# Substitutions in a nanobody against a Desulfococcus thioesterase superfamily protein

Target, a thioesterase superfamily protein from Desulfococcus: MEHPEESTAQEFTVDIDVRFRDLDAMGHVNNAVYFTYFEEGRKYFFYHLMQSQSAADFPFILARAECDYRRPIQLADPLSLRMHVSEMGGKSFILTYRLVHREDPSIVFATGKTVQVSYDYANQRTMTTSPEIRAKLAPYTAADAAR

Starting nanobody, numbered sequentially along the chain: QVQLVESGGGPVEAGGSLRLSCAASGRTFSIASFAWFRQAPGKEREFLSVLNLILNRTSIADSVKGRFTMSRDPAKITVYLQMNGLKPEDTAVYYCAARYRFSKRLYPGESDYDDWGQGTQVTVSS

Computed backbone of the complex, before any changes:
């Protein structure tokens, strides 16, 4: 039996560079910085998805972020952040992240999730995710993620 | 996996121009960048240009700057290499390549690319 994820959804993948300033006194990436890595990957995912670098073209707010820490990251670790849509609701979707070794993805440093909610900034309320955005998310959406 | 097909090569006289095309099919939404390389007989593959689709930025190798331009068709998954002022030393097989992982860095090495076309021959007569 093959991994179900390999046959149904593609991942968006970003190379992440560990900066010296990311390290704490123990020589490991600080636990809060992992969320900055998720944010950087999510930013480029949106650039890709909307074909725009304008924040006005990203009608989303972040409702939740979480991270499970599996292995400390050191300065020399070459990171790859892999993400896909793991749940798709009417107004929201969940991105799932795997922060892995770039050359050996079986080495997992962290996993995480963020909840994005479609938001109408002009009227200051949540809204249903548009069919256009839903279609753009579909290649990255796991087969069992709908609803 | 994508399939890349180059076209537009052929014989051309020195000083002439050619436009190469690279058409992508398959899982094309996954492509983060396209690159052009060439390989002259007896030489290693040489990086020519890259288009980063996510940042919408193009870089071109110094050796061909001012003569070669890379562009894309926004309506299709097709990239182009416009070659002007061709010289006999431009004679080579020209390859299109695709990279799936996004990075802000320039990756001029052939090992940095995931899928390659079969190549198209450009022959510049003197």

All structures and effects on binding described here were computed rather than measured.

## R101D

The R101D mutant was predicted to bind the target far less tightly than the starting design, which remained the working design. In CDR3, R101 had rested against target T13 and formed a salt bridge with target D15. The mutant could not be placed reliably on the target. Aspartate is short and negatively charged, so it probably replaced an attraction to D15 with repulsion.

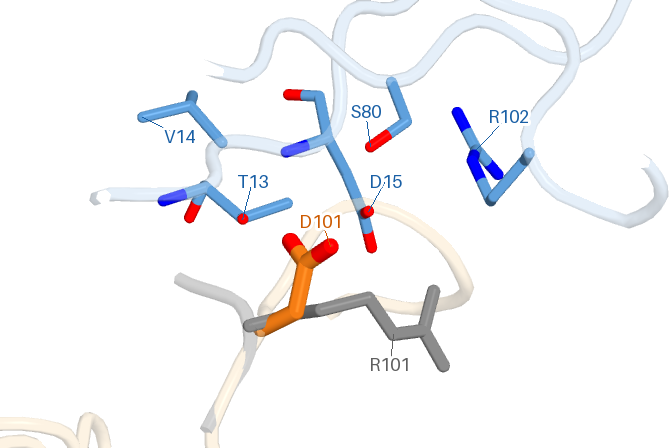
R101D overlaid on the earlier pose, with the old side chain in gray, the new one in orange, and target residues including T13 and D15 in blue. In every panel, a dashed line is a polar contact in that particular model; only those that persist from model to model count as bonds in the text.

## L55S/R101H/F102M/R105K

L55S/R101H/F102M/R105K was expected to make the nanobody a much weaker binder than the working design and was dropped. In CDR2, L55 had contacted target Y44. In CDR3, F102 had lain against target V14 and Y44, while R101 and R105 had formed salt bridges with target D15 and D17, respectively. No dependable binding mode emerged. Both nonpolar packing and charge pairing may have suffered, but no single substitution could be blamed.

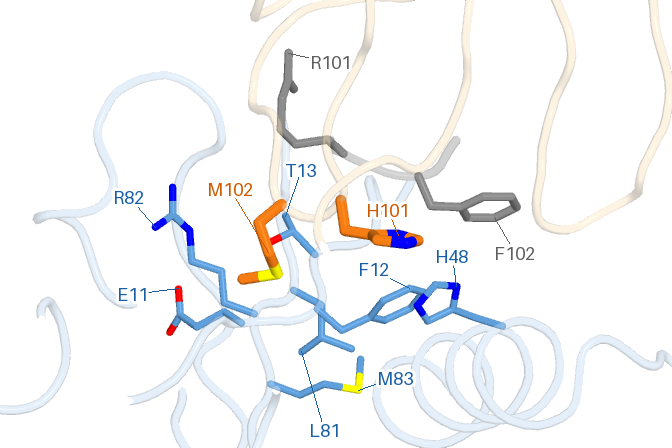
F102M and R101H overlaid on the earlier pose, with target residues including F12, T13 and H48.

## F34M

With F34M, predicted binding improved over the working design, and the substitution was carried forward. Neither phenylalanine nor methionine at this CDR1 position made a persistent contact with the target, so the contacts did not explain the gain. The more flexible methionine may have altered how the nanobody supported its loops.

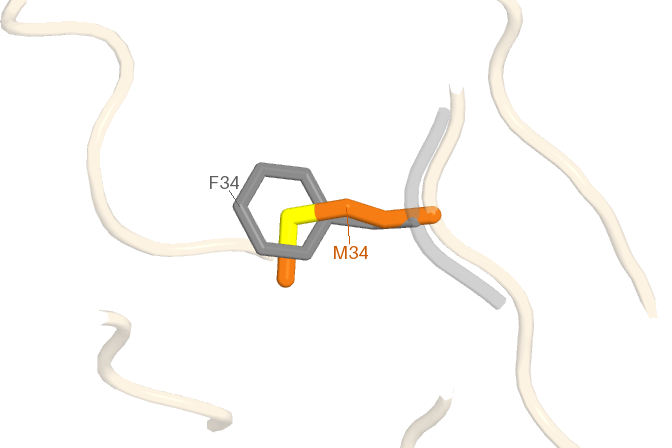
F34M, with no target residue near enough to be drawn.

## S30R

The S30R substitution in CDR1 increased the nanobody's computed affinity and joined the working design. Serine had only grazed Q10, in a target loop, whereas arginine lay against it and formed a hydrogen bond. The longer side chain probably supplied the reach needed to engage the glutamine.

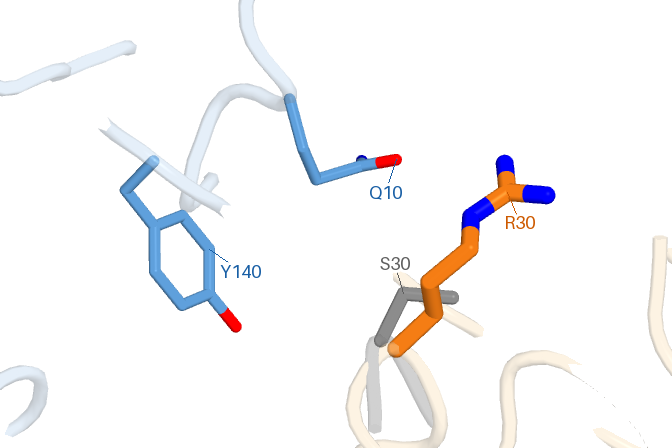
S30R with target Q10 and Y140.

## L55M

The L55M mutant formed a weaker predicted complex than the working design, so leucine was retained. L55 had packed against Y44 and Y47 on a target helix and made a backbone hydrogen bond to target Q53. Methionine preserved these interactions and added packing against Q53. Elsewhere, binder R101 regained a salt bridge with target D15 that had lapsed, but also pressed against the similarly charged target R102. That repulsion, or the cost of ordering a flexible methionine, may have outweighed the added contacts.

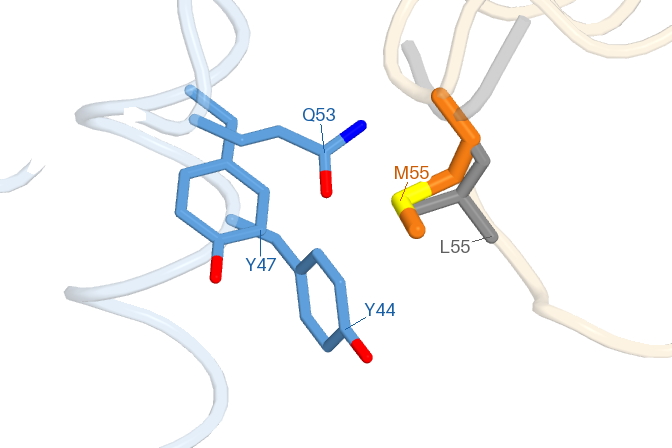
L55M with target Y44, Y47 and Q53.

## A32L/K104R/R105K

A32L/K104R/R105K was predicted to make the nanobody a stronger binder, and this mutant became the working design. In CDR1, L32 reached target F12 and H48, where alanine had made no lasting contact. In CDR3, R104 hydrogen-bonded to target Y44, against which lysine had only packed, and position 105 lost a marginal contact with target D17.

Target D15 also changed partners, gaining a salt bridge with binder R101 while losing its salt bridge with binder R99 and its hydrogen bond with binder Y107. The leucine packing and the new hydrogen bond were both plausible contributors, although this mutant did not separate them.

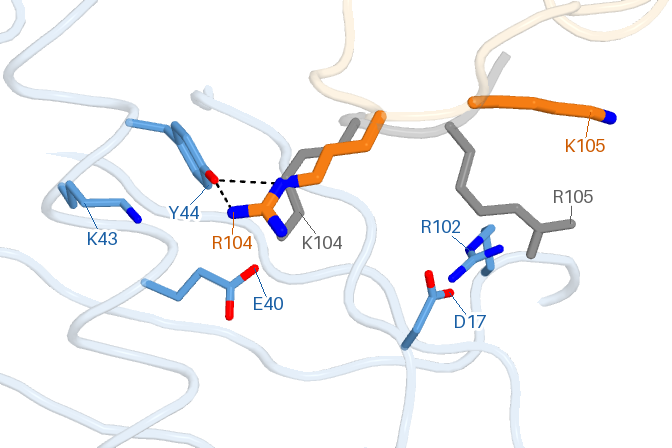
K104R and R105K with target residues including D17, E40 and Y44.

## S103N

With S103N, modelled binding improved over the working design, and asparagine was adopted. Serine at this CDR3 position had sat against target D15. Asparagine kept that contact and added a hydrogen bond, plausibly because its amide could donate to the aspartate's carboxylate.

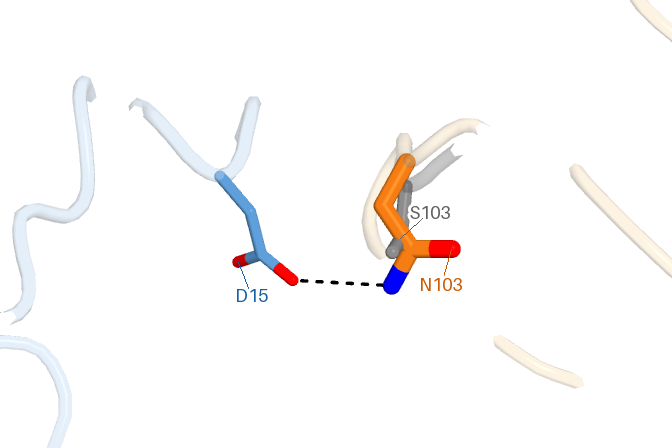
S103N with target D15.

## R27S/L55F/Y100Q

The R27S/L55F/Y100Q substitutions sharply decreased predicted affinity relative to the working design and were discarded. Binder R27 and Y100 had only brushed target Q10 and T13, respectively, whereas binder L55 had engaged target Y44, Y47 and Q53. The mutant's position on the target was uncertain. A bulky phenylalanine may have fitted poorly beside the tyrosines, though effects of the other substitutions on loop shape could not be excluded.

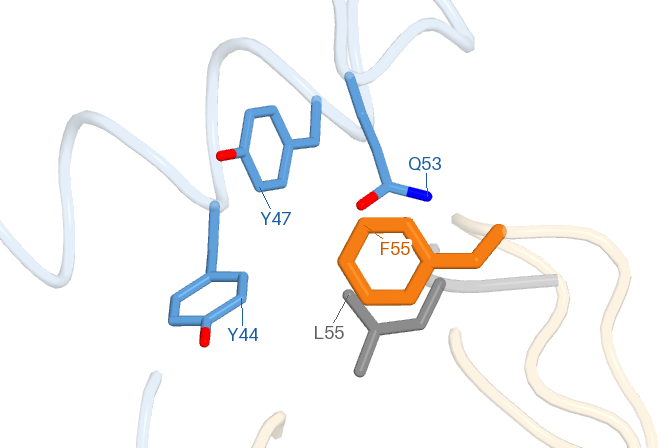
L55F with target Y44, Y47 and Q53.

## R30N/I54S/F102T/N103K

The complex with the R30N/I54S/F102T/N103K mutant was computed to be far weaker, and the working design stood. Binder R30 and N103 had hydrogen-bonded to target Q10 and D15, respectively, and I54 in CDR2 had contacted target F12, Y47 and H48. Binder F102 had paired its backbone with target T13 and D15 while packing against V14 and Y44. No trustworthy arrangement was found for the mutant. Exchanging large hydrophobic residues for small polar ones probably removed important packing, but the individual effects were unresolved.

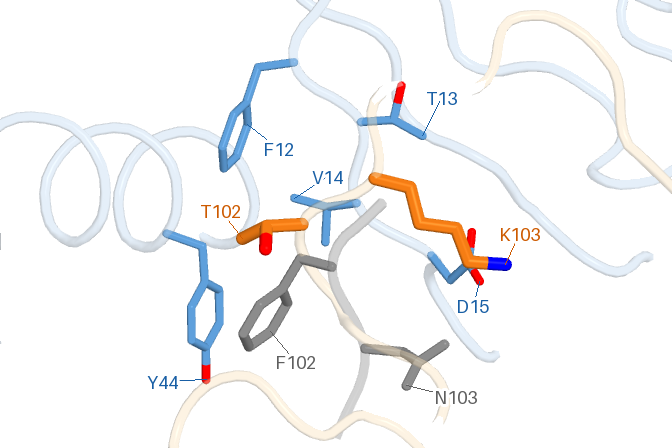
F102T and N103K with target F12, T13, V14, D15 and Y44.

## R99M

R99M was expected to leave the nanobody about as effective a binder as the working design and was not adopted on this comparison. By this stage R99, in CDR3, had no stable target contact, and methionine made none either. Elsewhere, binder F29 gained a backbone hydrogen bond to target Y140 and binder L55 lost contact with target Y47, changes that may have offset each other.

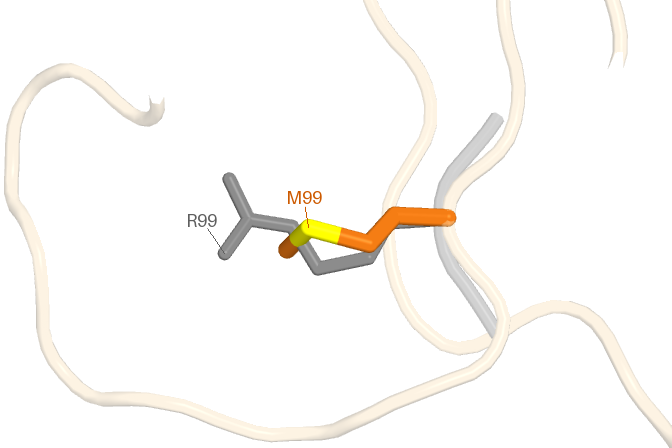
R99M, with no target residue within drawing range.

## R99M/N103S/P108T/D112E

With R99M/N103S/P108T/D112E, predicted binding improved, and all four CDR3 substitutions entered the working design. The return to serine at 103 gave up the hydrogen bond to target D15 but preserved packing there. Binder positions 99, 108 and 112 had no sustained target contact before or after, so the contacts did not account for the gain. Since R99M alone had been neutral and asparagine had earlier outperformed serine, an indirect effect of P108T, D112E or the combination seemed plausible.

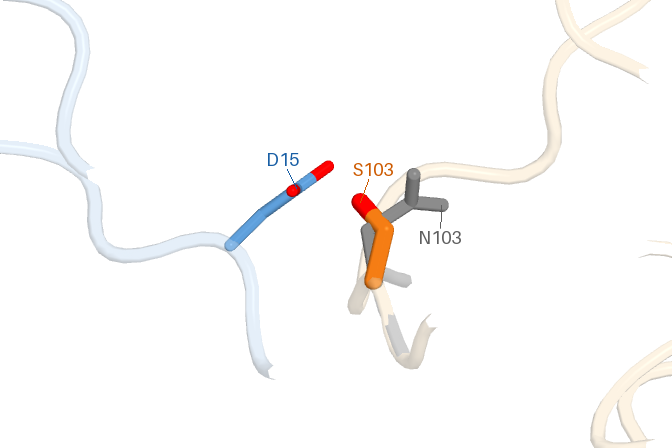
N103S with target D15.

## R30K

The R30K substitution left computed affinity about level with the working design, and arginine stayed. Lysine still lay against target Q10 but lacked the hydrogen bond. This suggested that a long, positively charged side chain in contact with Q10 mattered more than the bond itself.

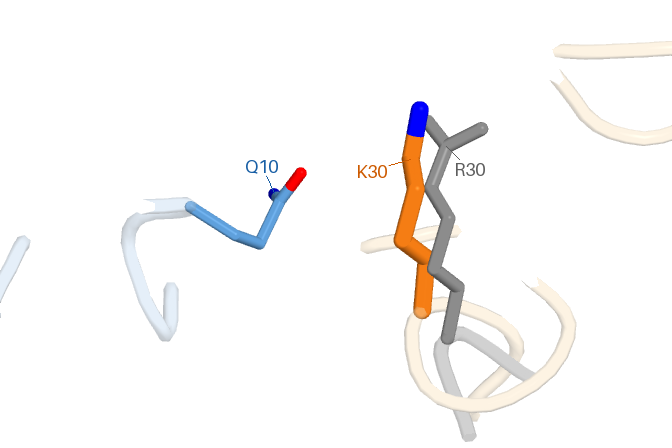
R30K with target Q10.

## L32V

The L32V mutant was predicted to bind about as tightly as the working design and was not carried forward. The shorter valine only skimmed target F12 and H48, and binder L55 lost its packing against target Y44 and Y47. Binder R27 gained a hydrogen bond to target Q10, which may have compensated. Close packing at position 32 thus appeared dispensable in this setting.

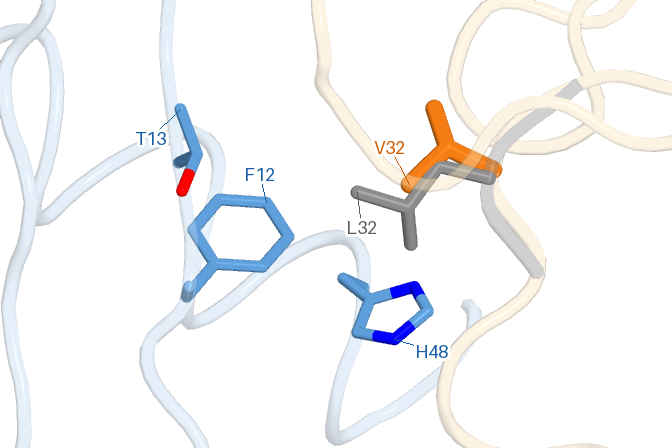
L32V with target F12, T13 and H48.

## I31V

I31V was expected to leave binding strength essentially unchanged, and the working design kept isoleucine. This CDR1 residue had made only glancing contact with target H48, and valine made no consistent contact. The deleted methyl group apparently contributed little.

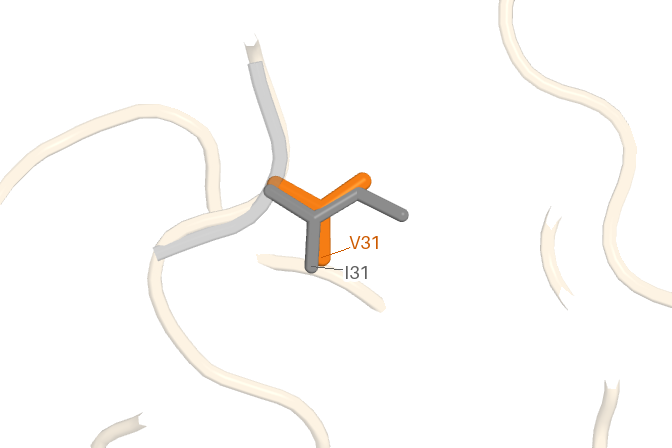
I31V, with no target residue close enough to be shown.

## R30G

With R30G, modelled binding deteriorated relative to the working design, and the substitution was rejected. Glycine lost both the packing and the hydrogen bond with target Q10, and may also have loosened CDR1. Together with the serine and lysine results, this supported a preference for a side chain long enough to lie against Q10.

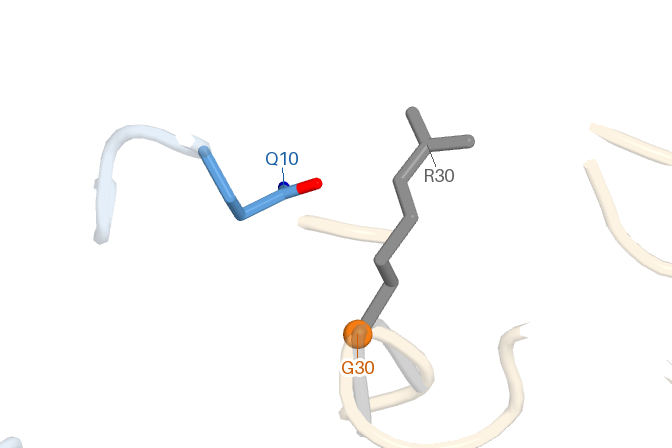
R30G with target Q10.

## L32F

The L32F substitution greatly decreased predicted affinity, so the working design retained leucine. Phenylalanine still contacted target F12 and H48, and binder R101 gained packing against target D15. However, binder F29 lost its packing against target Y140, as did binder L55 against target Y44. The ring may have been too large for the site and displaced neighboring residues. The loss at Y44 alone was an unlikely explanation, since L32V had shared it without penalty.

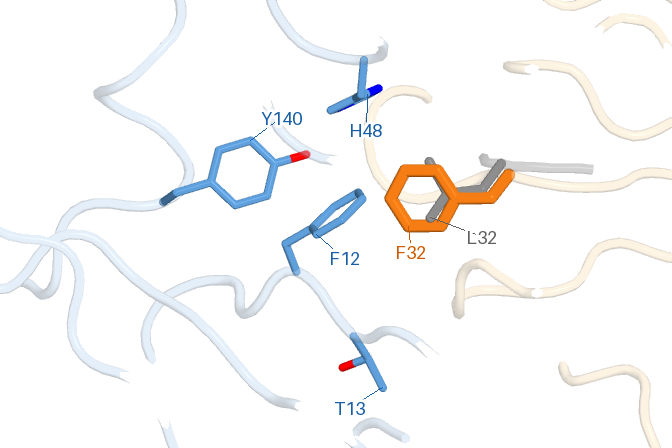
L32F with target F12, T13, H48 and Y140.

## R27S/F29M/L55I/K105Y

The R27S/F29M/L55I/K105Y mutant was computed to bind less tightly than the working design and was set aside. In CDR1, M29 kept the backbone hydrogen bond to target H48 and the packing against P139 and Y140, but lacked F29's contact with target Q10 and backbone bond to Y140. Target Q10 also lost its hydrogen bond with binder R30 and its faint contact with binder position 27.

Binder I55 retained packing against target Y44 and Y47, binder Y105 made no lasting contact, and binder R104 gained a salt bridge with target E40. A weaker hold by CDR1 may have outweighed that gain, although no substitution was isolated.

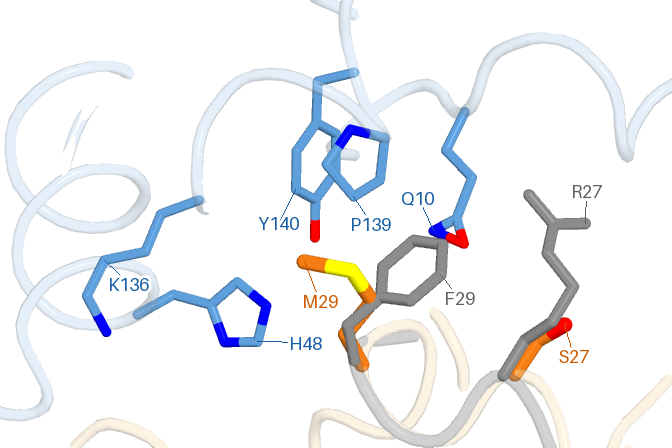
F29M and R27S with target residues including Q10, H48, P139 and Y140.

## Final design and the target's preferences

The best design was the one established by R99M/N103S/P108T/D112E. It differed from the starting nanobody by S30R/A32L/F34M/R99M/K104R/R105K/P108T/D112E and was predicted to bind far better, with a confidently modelled interface.

Final sequence: QVQLVESGGGPVEAGGSLRLSCAASGRTFRILSMAWFRQAPGKEREFLSVLNLILNRTSIADSVKGRFTMSRDPAKITVYLQMNGLKPEDTAVYYCAAMYRFSRKLYTGESEYDDWGQGTQVTVSS

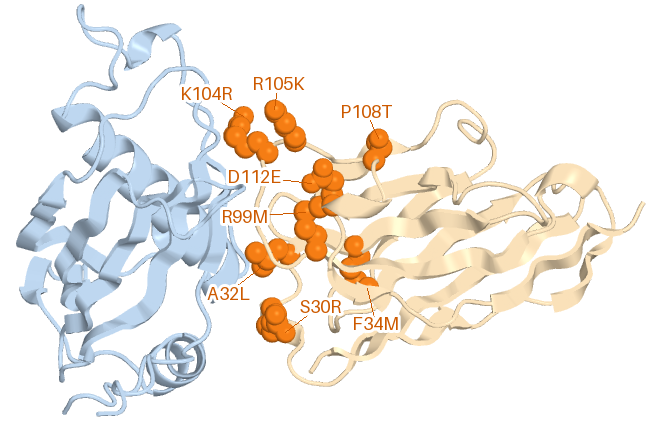
The final complex, with the target in pale blue, the binder in pale orange, and side chains that differ from the start as orange spheres.

The predictions favored hydrophobic side chains of suitable size against the target's aromatic surface. These were binder F29 against target P139 and Y140, leucine or valine at binder position 32 beside target F12 and H48, binder I54 against target F12, Y47 and H48, and binder L55 against target Y44 and Y47. Binder F102 covered target V14 and Y44 while its backbone paired with the target strand. Binder F29, I54 and F102 were replaced only in combinations, so their individual importance remained an inference.

At the polar contacts, the predictions favored arginine or lysine at binder position 30 for target Q10, arginine at 101 and serine or asparagine at 103 for target D15, and, less certainly, arginine at 104 for target Y44. Methionine at binder position 34 helped without a steady contact. The predictions disfavored aspartate at 101, phenylalanine at 32, glycine or serine at 30 and methionine at 55, and every combination that replaced binder L55 also fared worse.